The binder covers a mixed surface on 8-oxo-dGTP diphosphatase from Bacillales: hydrophobic side chains on strands and loops, a cluster of acidic residues, and several arginines. All structures and binding effects here are computed predictions, with no experimental measurement behind them.

Target sequence: MFEQSKHLVAVSALVKNRDGHVLMVRTHLRSDTWELPGGFVDAGEPLDQAVCREFLEETGVVIRPLGISGVYYNERLHVLSVVFHAEYVSGEITVQPEEIVEAKFVDLVDSNLDEYIKRPHIQTRTLDAIRTERSVPYETWDL

Starting minibinder, 90 residues: HRSKSPASEAEDEALVREYQAQRQAIVDVFQPIDDAIDRVFDPLIAAAGSASSAASRELRQRRRAVKRVEHKPYRLMLKILVSVFEDLLQ

The predicted pose of the binder on its target:
Amino acid sequence: MFEQSKHLVAVSALVKNRDGHVLMVRTHLRSDTWELPGGFVDAGEPLDQAVCREFLEETGVVIRPLGISGVYYNERLHVLSVVFHAEYVSGEITVQPEEIVEAKFVDLVDSNLDEYIKRPHIQTRTLDAIRTERSVPYETWDL
Amino acid sequence: HRSKSPASEAEDEALVREYQAQRQAIVDVFQPIDDAIDRVFDPLIAAAGSASSAASRELRQRRRAVKRVEHKPYRLMLKILVSVFEDLLQ
């Protein structure tokens, strides 16, 4: 299906462990910065399922999405990014080595974001997720 | 962040055009595979009867599963493309 005007949809999530530390990854594509795990959504795939799939694939971690912390649109690339708040459920970090250089839980707070995140758009959406206490509802259904 | 100058804006416009061309090239690689999968499944689904039949639902589920095999490399190529151009356009 060719649609030059269609939007790509990407998902990611802020996930905290019991100590309140945030799961972050460094990818081979952008190894100079940390970011939230995530990736693109397939056609017909619910966004909450996509973000769970990406976390499992990239980090081995099982999560439960709670709601949306923010939505971001890249006008030039036609990419809609949706960030979830999610709970850590289970799993030890086991990275997918072809995509991920390193994954770890970071005590990530406002004052140290610049230390970890070297892209303004990633920093903005991550900070928004940290600062936002109540998620916006997300719903999907099958008719 | 970049200051807005005529040269910088022209460079960005060229990058956006290249992004769009490369995104289309990725679609052109995968669209025929999706179409071929549909050509196999469409007559089978039609022969299974109504859209609500168990046989029709099972065939549509199988088609989705087959397509998911190709969607992983498609998503990876998109991730590479978008990550590269996000950095170039910064």

The binder's first helix lies against target L8, R76 and L77. Its second covers target F40 and offers R75 and K79 to the acidic cluster. Each mutant is made from the best binder so far, the incumbent, and compared with it.

What does L76I/E86S do in the second helix? The mutant ranks about the same, so the starting design stays. Serine gives up the glutamate's salt bridge to target R30 and hydrogen bond to target H121. Closer packing of binder I76 on target E99, and new contacts from binder S83 to target L29 and R30, may compensate.

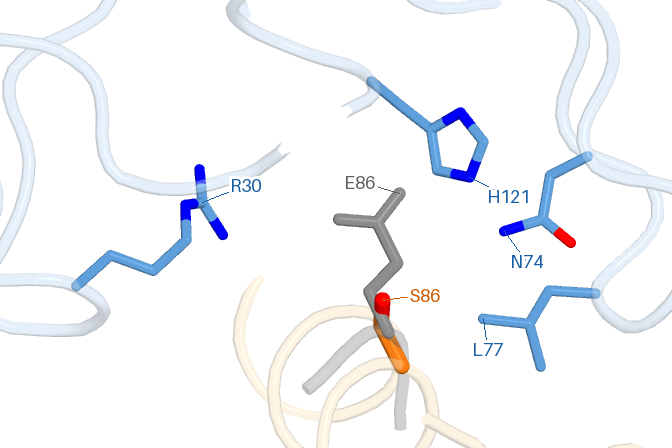
E86S, with the old side chain gray, the new one orange, and target R30, N74, L77 and H121 blue. Throughout, dashed lines are the polar contacts of just the one model drawn; a bond that most other predictions lack is treated as absent in the text.

How does H71F/E86D fare? It ranks better and becomes the incumbent. The shorter aspartate keeps contact with target L77 but loses target R30 and H121, while phenylalanine only grazes target D42, where histidine packed. Elsewhere, binder R60 gains a salt bridge to target D142 and binder R75 loses one to target E54. These mixed changes do not clearly explain the gain.

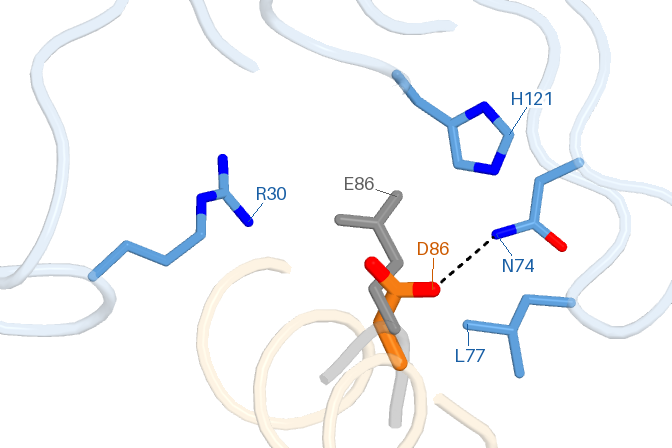
E86D beside target R30, N74, L77 and H121.

Does lengthening the neighboring acid, D87E, matter? The ranking holds steady, and D87 stays. Either acid forms a salt bridge with target R119, so the extra methylene appears to add little.

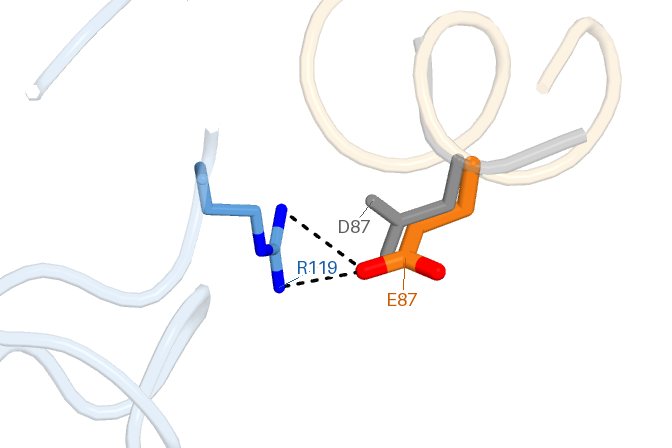
D87E beside target R119.

What about R23K/R64M, one edit in each helix? The pair is predicted to boost binding and is carried forward. Lysine still rests on target L8 but loses arginine's hydrogen bonds to the backbone of target K6 and L77. At binder position 64, methionine lies against target E45, whereas arginine touched target P46. An uncharged, flexible chain may fit that loop better, though this mutant cannot separate the edits.

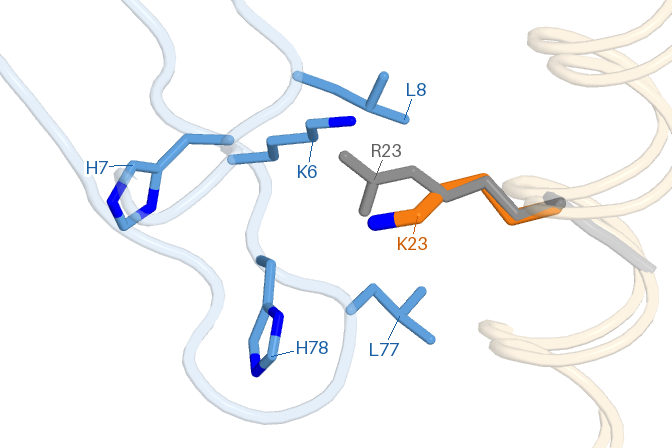
R23K among target K6, H7, L8, L77 and H78.

What follows from V27D/D86E? There is no appreciable change in rank, and the incumbent stands. Glutamate recovers the salt bridge to target R30, while binder R60 loses its bridge to target D142. Neither valine nor aspartate at position 27 of the first helix contacts the target consistently here.

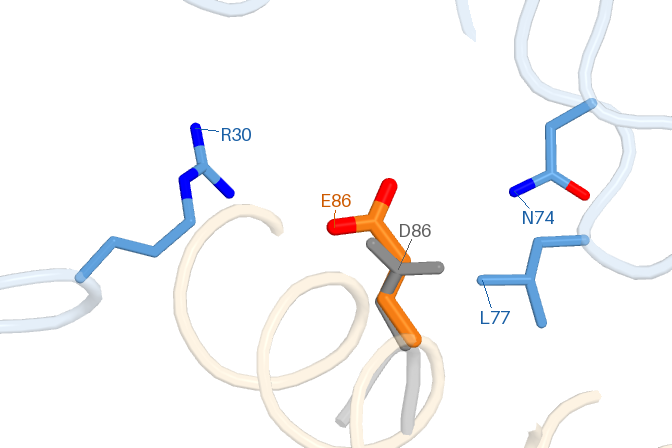
D86E with target R30, N74 and L77.

How does K23R/R39A compare? It ranks level with the incumbent and is not kept. Arginine restores the hydrogen bonds to the backbone of target K6 and L77, and binder position 39 has no lasting contact either way. Since returning to arginine costs nothing evident, R64M is the likelier source of the earlier gain.

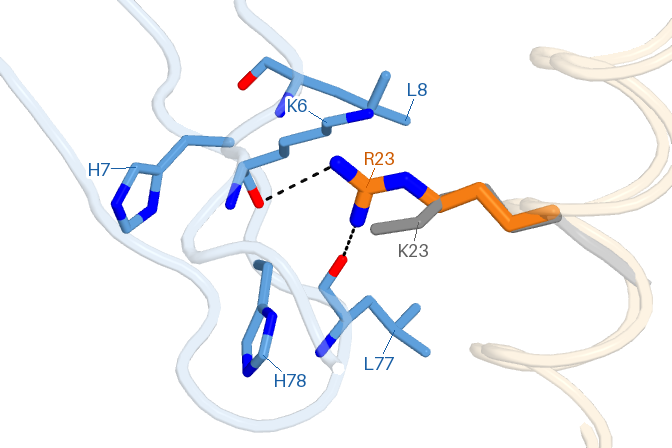
K23R among target K6, H7, L8, L77 and H78.

What happens when S83Y puts a ring on the second helix? Predicted binding is about the same, so serine stays. Serine touches target L29 and hydrogen-bonds to its backbone; tyrosine spreads over target L29, R30 and E35, hydrogen-bonding to E35. Binder K79 shifts and loses its salt bridge to target E54, which may offset the added contact.

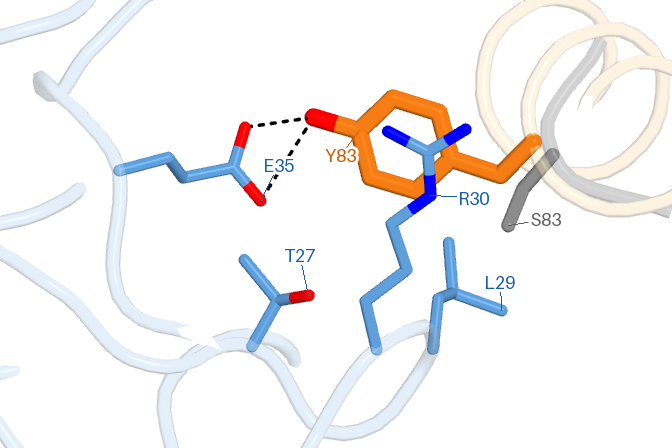
S83Y with target T27, L29, R30 and E35.

And K23L/S83D? This mutant roughly ties with the incumbent, which remains. Leucine lies against target L8 as lysine does, suggesting that binder position 23 needs no charge. Aspartate trades serine's contacts with target L29 for salt bridges to target R30 and R119, with no evident net benefit.

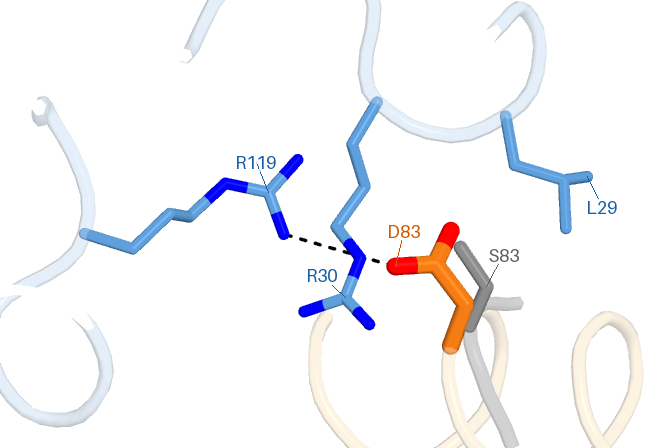
S83D near target L29, R30 and R119.

What is the effect of R68N in the second helix? It ranks better, giving a new incumbent. Arginine forms a salt bridge with target E45 and a hydrogen bond with target Q49, but sits near the positive target R53. Asparagine hydrogen-bonds to target D42 and E45 and still touches R53. The gain plausibly comes from removing charge repulsion while keeping polar contacts.

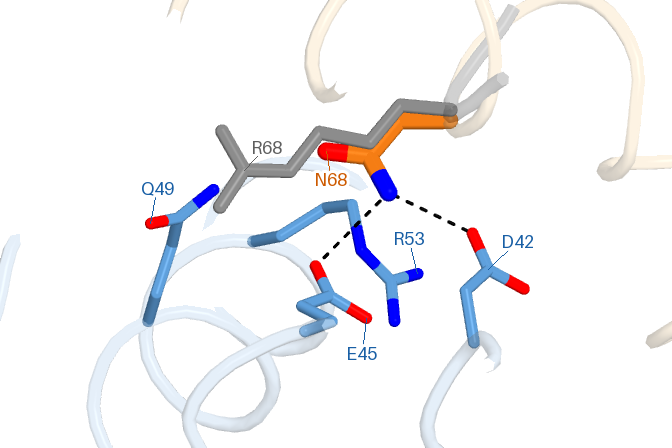
R68N among target D42, E45, Q49 and R53.

Does swapping an acid for its amide, D86N, make a difference? The rank hardly moves, and D86 is retained. Asparagine stays against target L77 and adds a hydrogen bond to target N74, so a negative charge seems dispensable here.

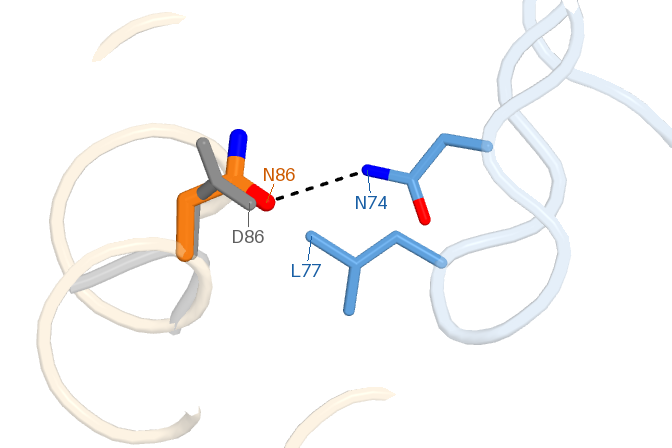
D86N beside target N74 and L77.

Where does K23H/D86L land? It ranks alongside the incumbent and is set aside. Histidine keeps contact with target L8 but lacks the hydrogen bond that lysine, in this incumbent, makes to the backbone of target K6. Leucine meets target L77 as aspartate does, and the hydrophobic pairing brings no apparent advantage.

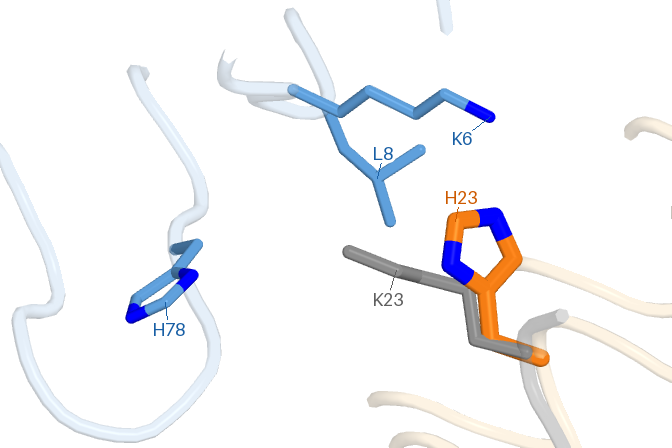
K23H with target K6, L8 and H78.

What does S83Y do now that binder N68 is present? Again the ranking is essentially unchanged, and serine stays. Tyrosine extends serine's contact with target L29 to target R30 and hydrogen-bonds to target E35, while binder K79 once more loses its bridge to target E54.

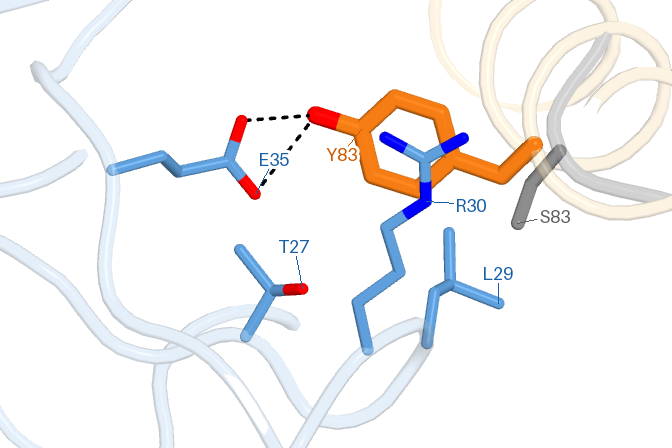
S83Y beside target T27, L29, R30 and E35.

What if the edits are Q20D/S83Y? The result is another near tie, leaving the incumbent in place. In the first helix, aspartate only brushes target H78, to which glutamine hydrogen-bonds. Tyrosine repeats its contacts with target L29, R30 and E35. As S83Y alone is neutral, the glutamine's bond appears to matter little.

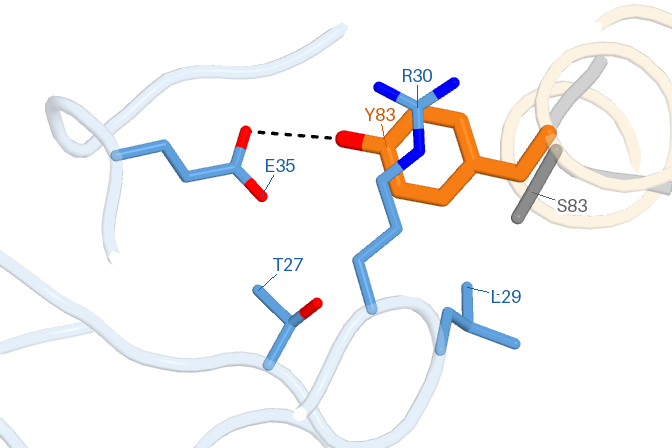
S83Y facing target T27, L29, R30 and E35.

How do the adjacent edits F85Y/D86E perform? They leave predicted binding much as it is, and neither is adopted. Tyrosine settles against target L77, which phenylalanine scarcely reaches, and glutamate adds a salt bridge to target R30. Binder S83 loses contact with target L29, possibly cancelling some benefit.

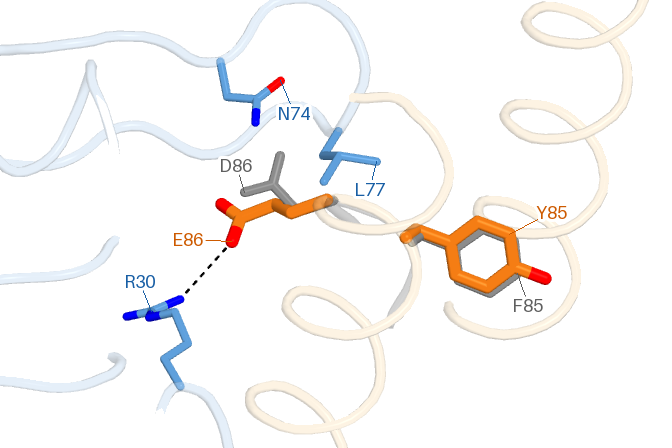
F85Y and D86E with target R30, N74 and L77.

What comes of S52L/L78Y? It ranks far worse and is discarded. In a binder loop, leucine loses serine's faint contact with target L143. In the second helix, tyrosine lies against target L8 and F40, as L78 does, while binder R75 loses contact with target F40 and binder S83 with target L29. A larger, hydroxyl-bearing ring may fit this hydrophobic patch poorly and unsettle its neighbors, though neither edit is tested alone.

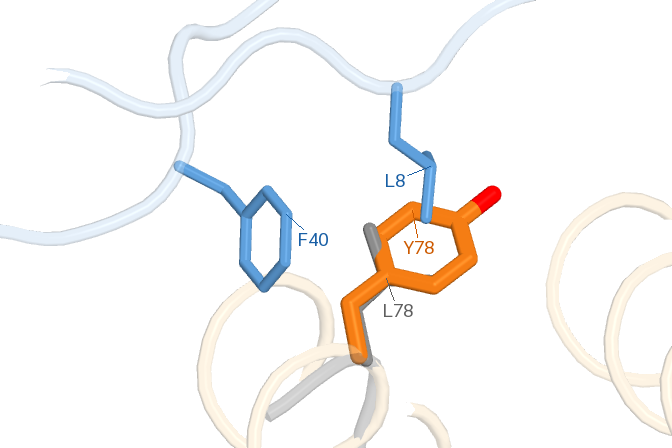
L78Y against target L8 and F40.

Does adding a charge with Q61K change anything? The mutant ranks about equal, and Q61 stays. Neither side chain at this second-helix position keeps in contact with the target, which probably explains the indifference.

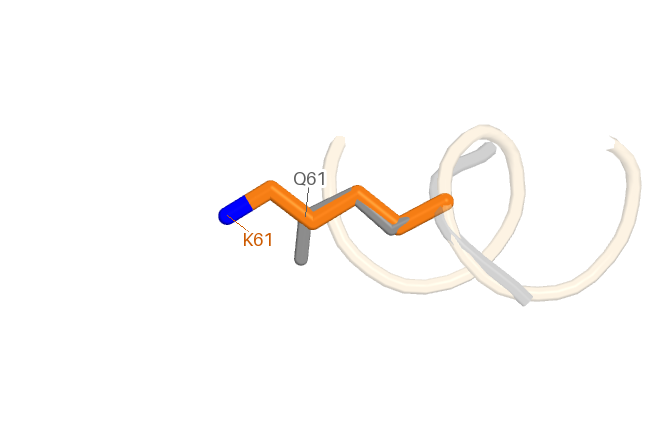
Q61K, with no target residue near enough to draw.

How does the design respond to N68T/R75Y? The pair is predicted to diminish binding greatly, so the incumbent stands. Tyrosine still touches target F40 and D42 and hydrogen-bonds to the backbone of target A43, but forfeits arginine's salt bridges to target D42, E54 and E57. Threonine keeps the hydrogen bond to target D42 but loses target E45 and R53. The lost charge pairing is a likely cause, though N68T may share responsibility.

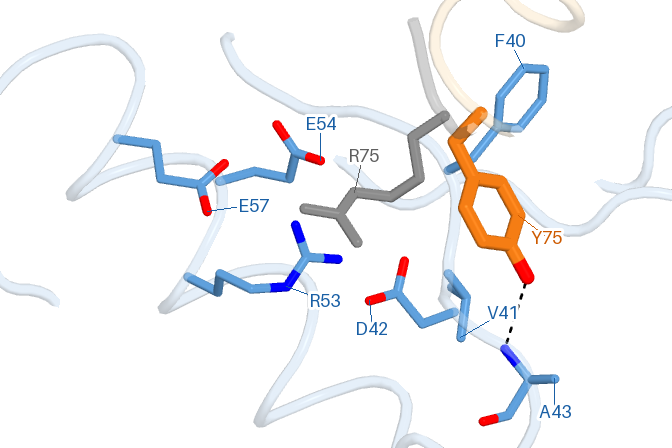
R75Y among target F40, D42, A43, R53, E54 and E57.

What does D86E do by itself? It leaves the rank about where it is, and aspartate remains. Glutamate keeps contact with target L77 and regains the bridge to target R30, while binder S83 slips off target L29. This neutral reversal suggests that H71F drives the gain from H71F/E86D, although the surrounding design has since changed.

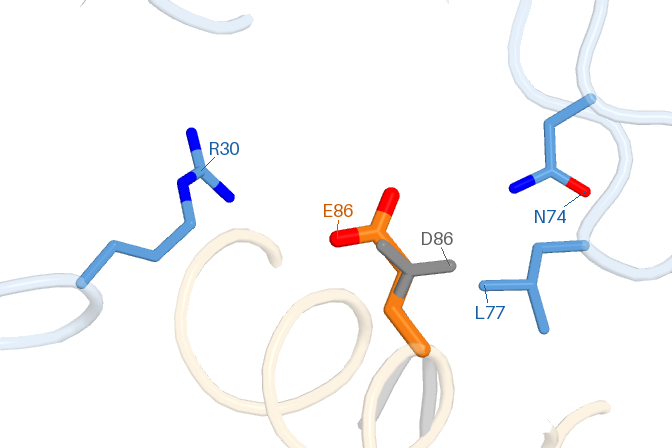
D86E beside target R30, N74 and L77.

The best design overall carries R23K/R64M/R68N/H71F/E86D. It ranks far better than the start, and its interface is predicted with confidence.

Final sequence: HRSKSPASEAEDEALVREYQAQKQAIVDVFQPIDDAIDRVFDPLIAAAGSASSAASRELRQRRMAVKNVEFKPYRLMLKILVSVFDDLLQ

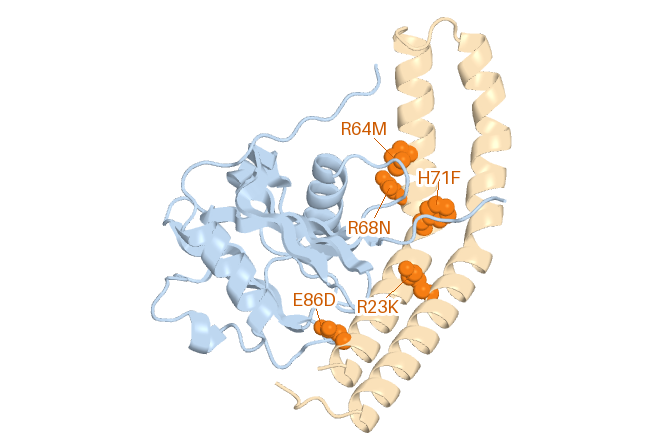
The whole final complex, with the target pale blue, the binder pale orange, and side chains that differ from the start as orange spheres.

What, then, does this target want from a binder? The predictions favor a second helix with compact hydrophobic side chains, L78 and V82, on the patch formed by target L8, F40 and V79. Beside them, positive R75 pairs with target D42, E54 and E57, and binder K79 with target E54, E58 and E99. The first helix supports this with D12, V16 and Y19 against target R76 and L77. Of these binder positions, only 75 and 78 are edited, so the case for the others rests on modelled contacts.

Along the target loop from D42 to E45, the predictions favor neutral, hydrogen-bonding asparagine at binder position 68 and, less certainly, methionine at 64 and phenylalanine at 71. Binder positions 23, 83 and 86 accept varied chemistry, and extra bonds there bring no clear predicted gain. The things to avoid are arginine at binder position 68, close to target R53, and, judging from paired edits, a bulky polar ring at binder position 78 or loss of the positive charge at 75.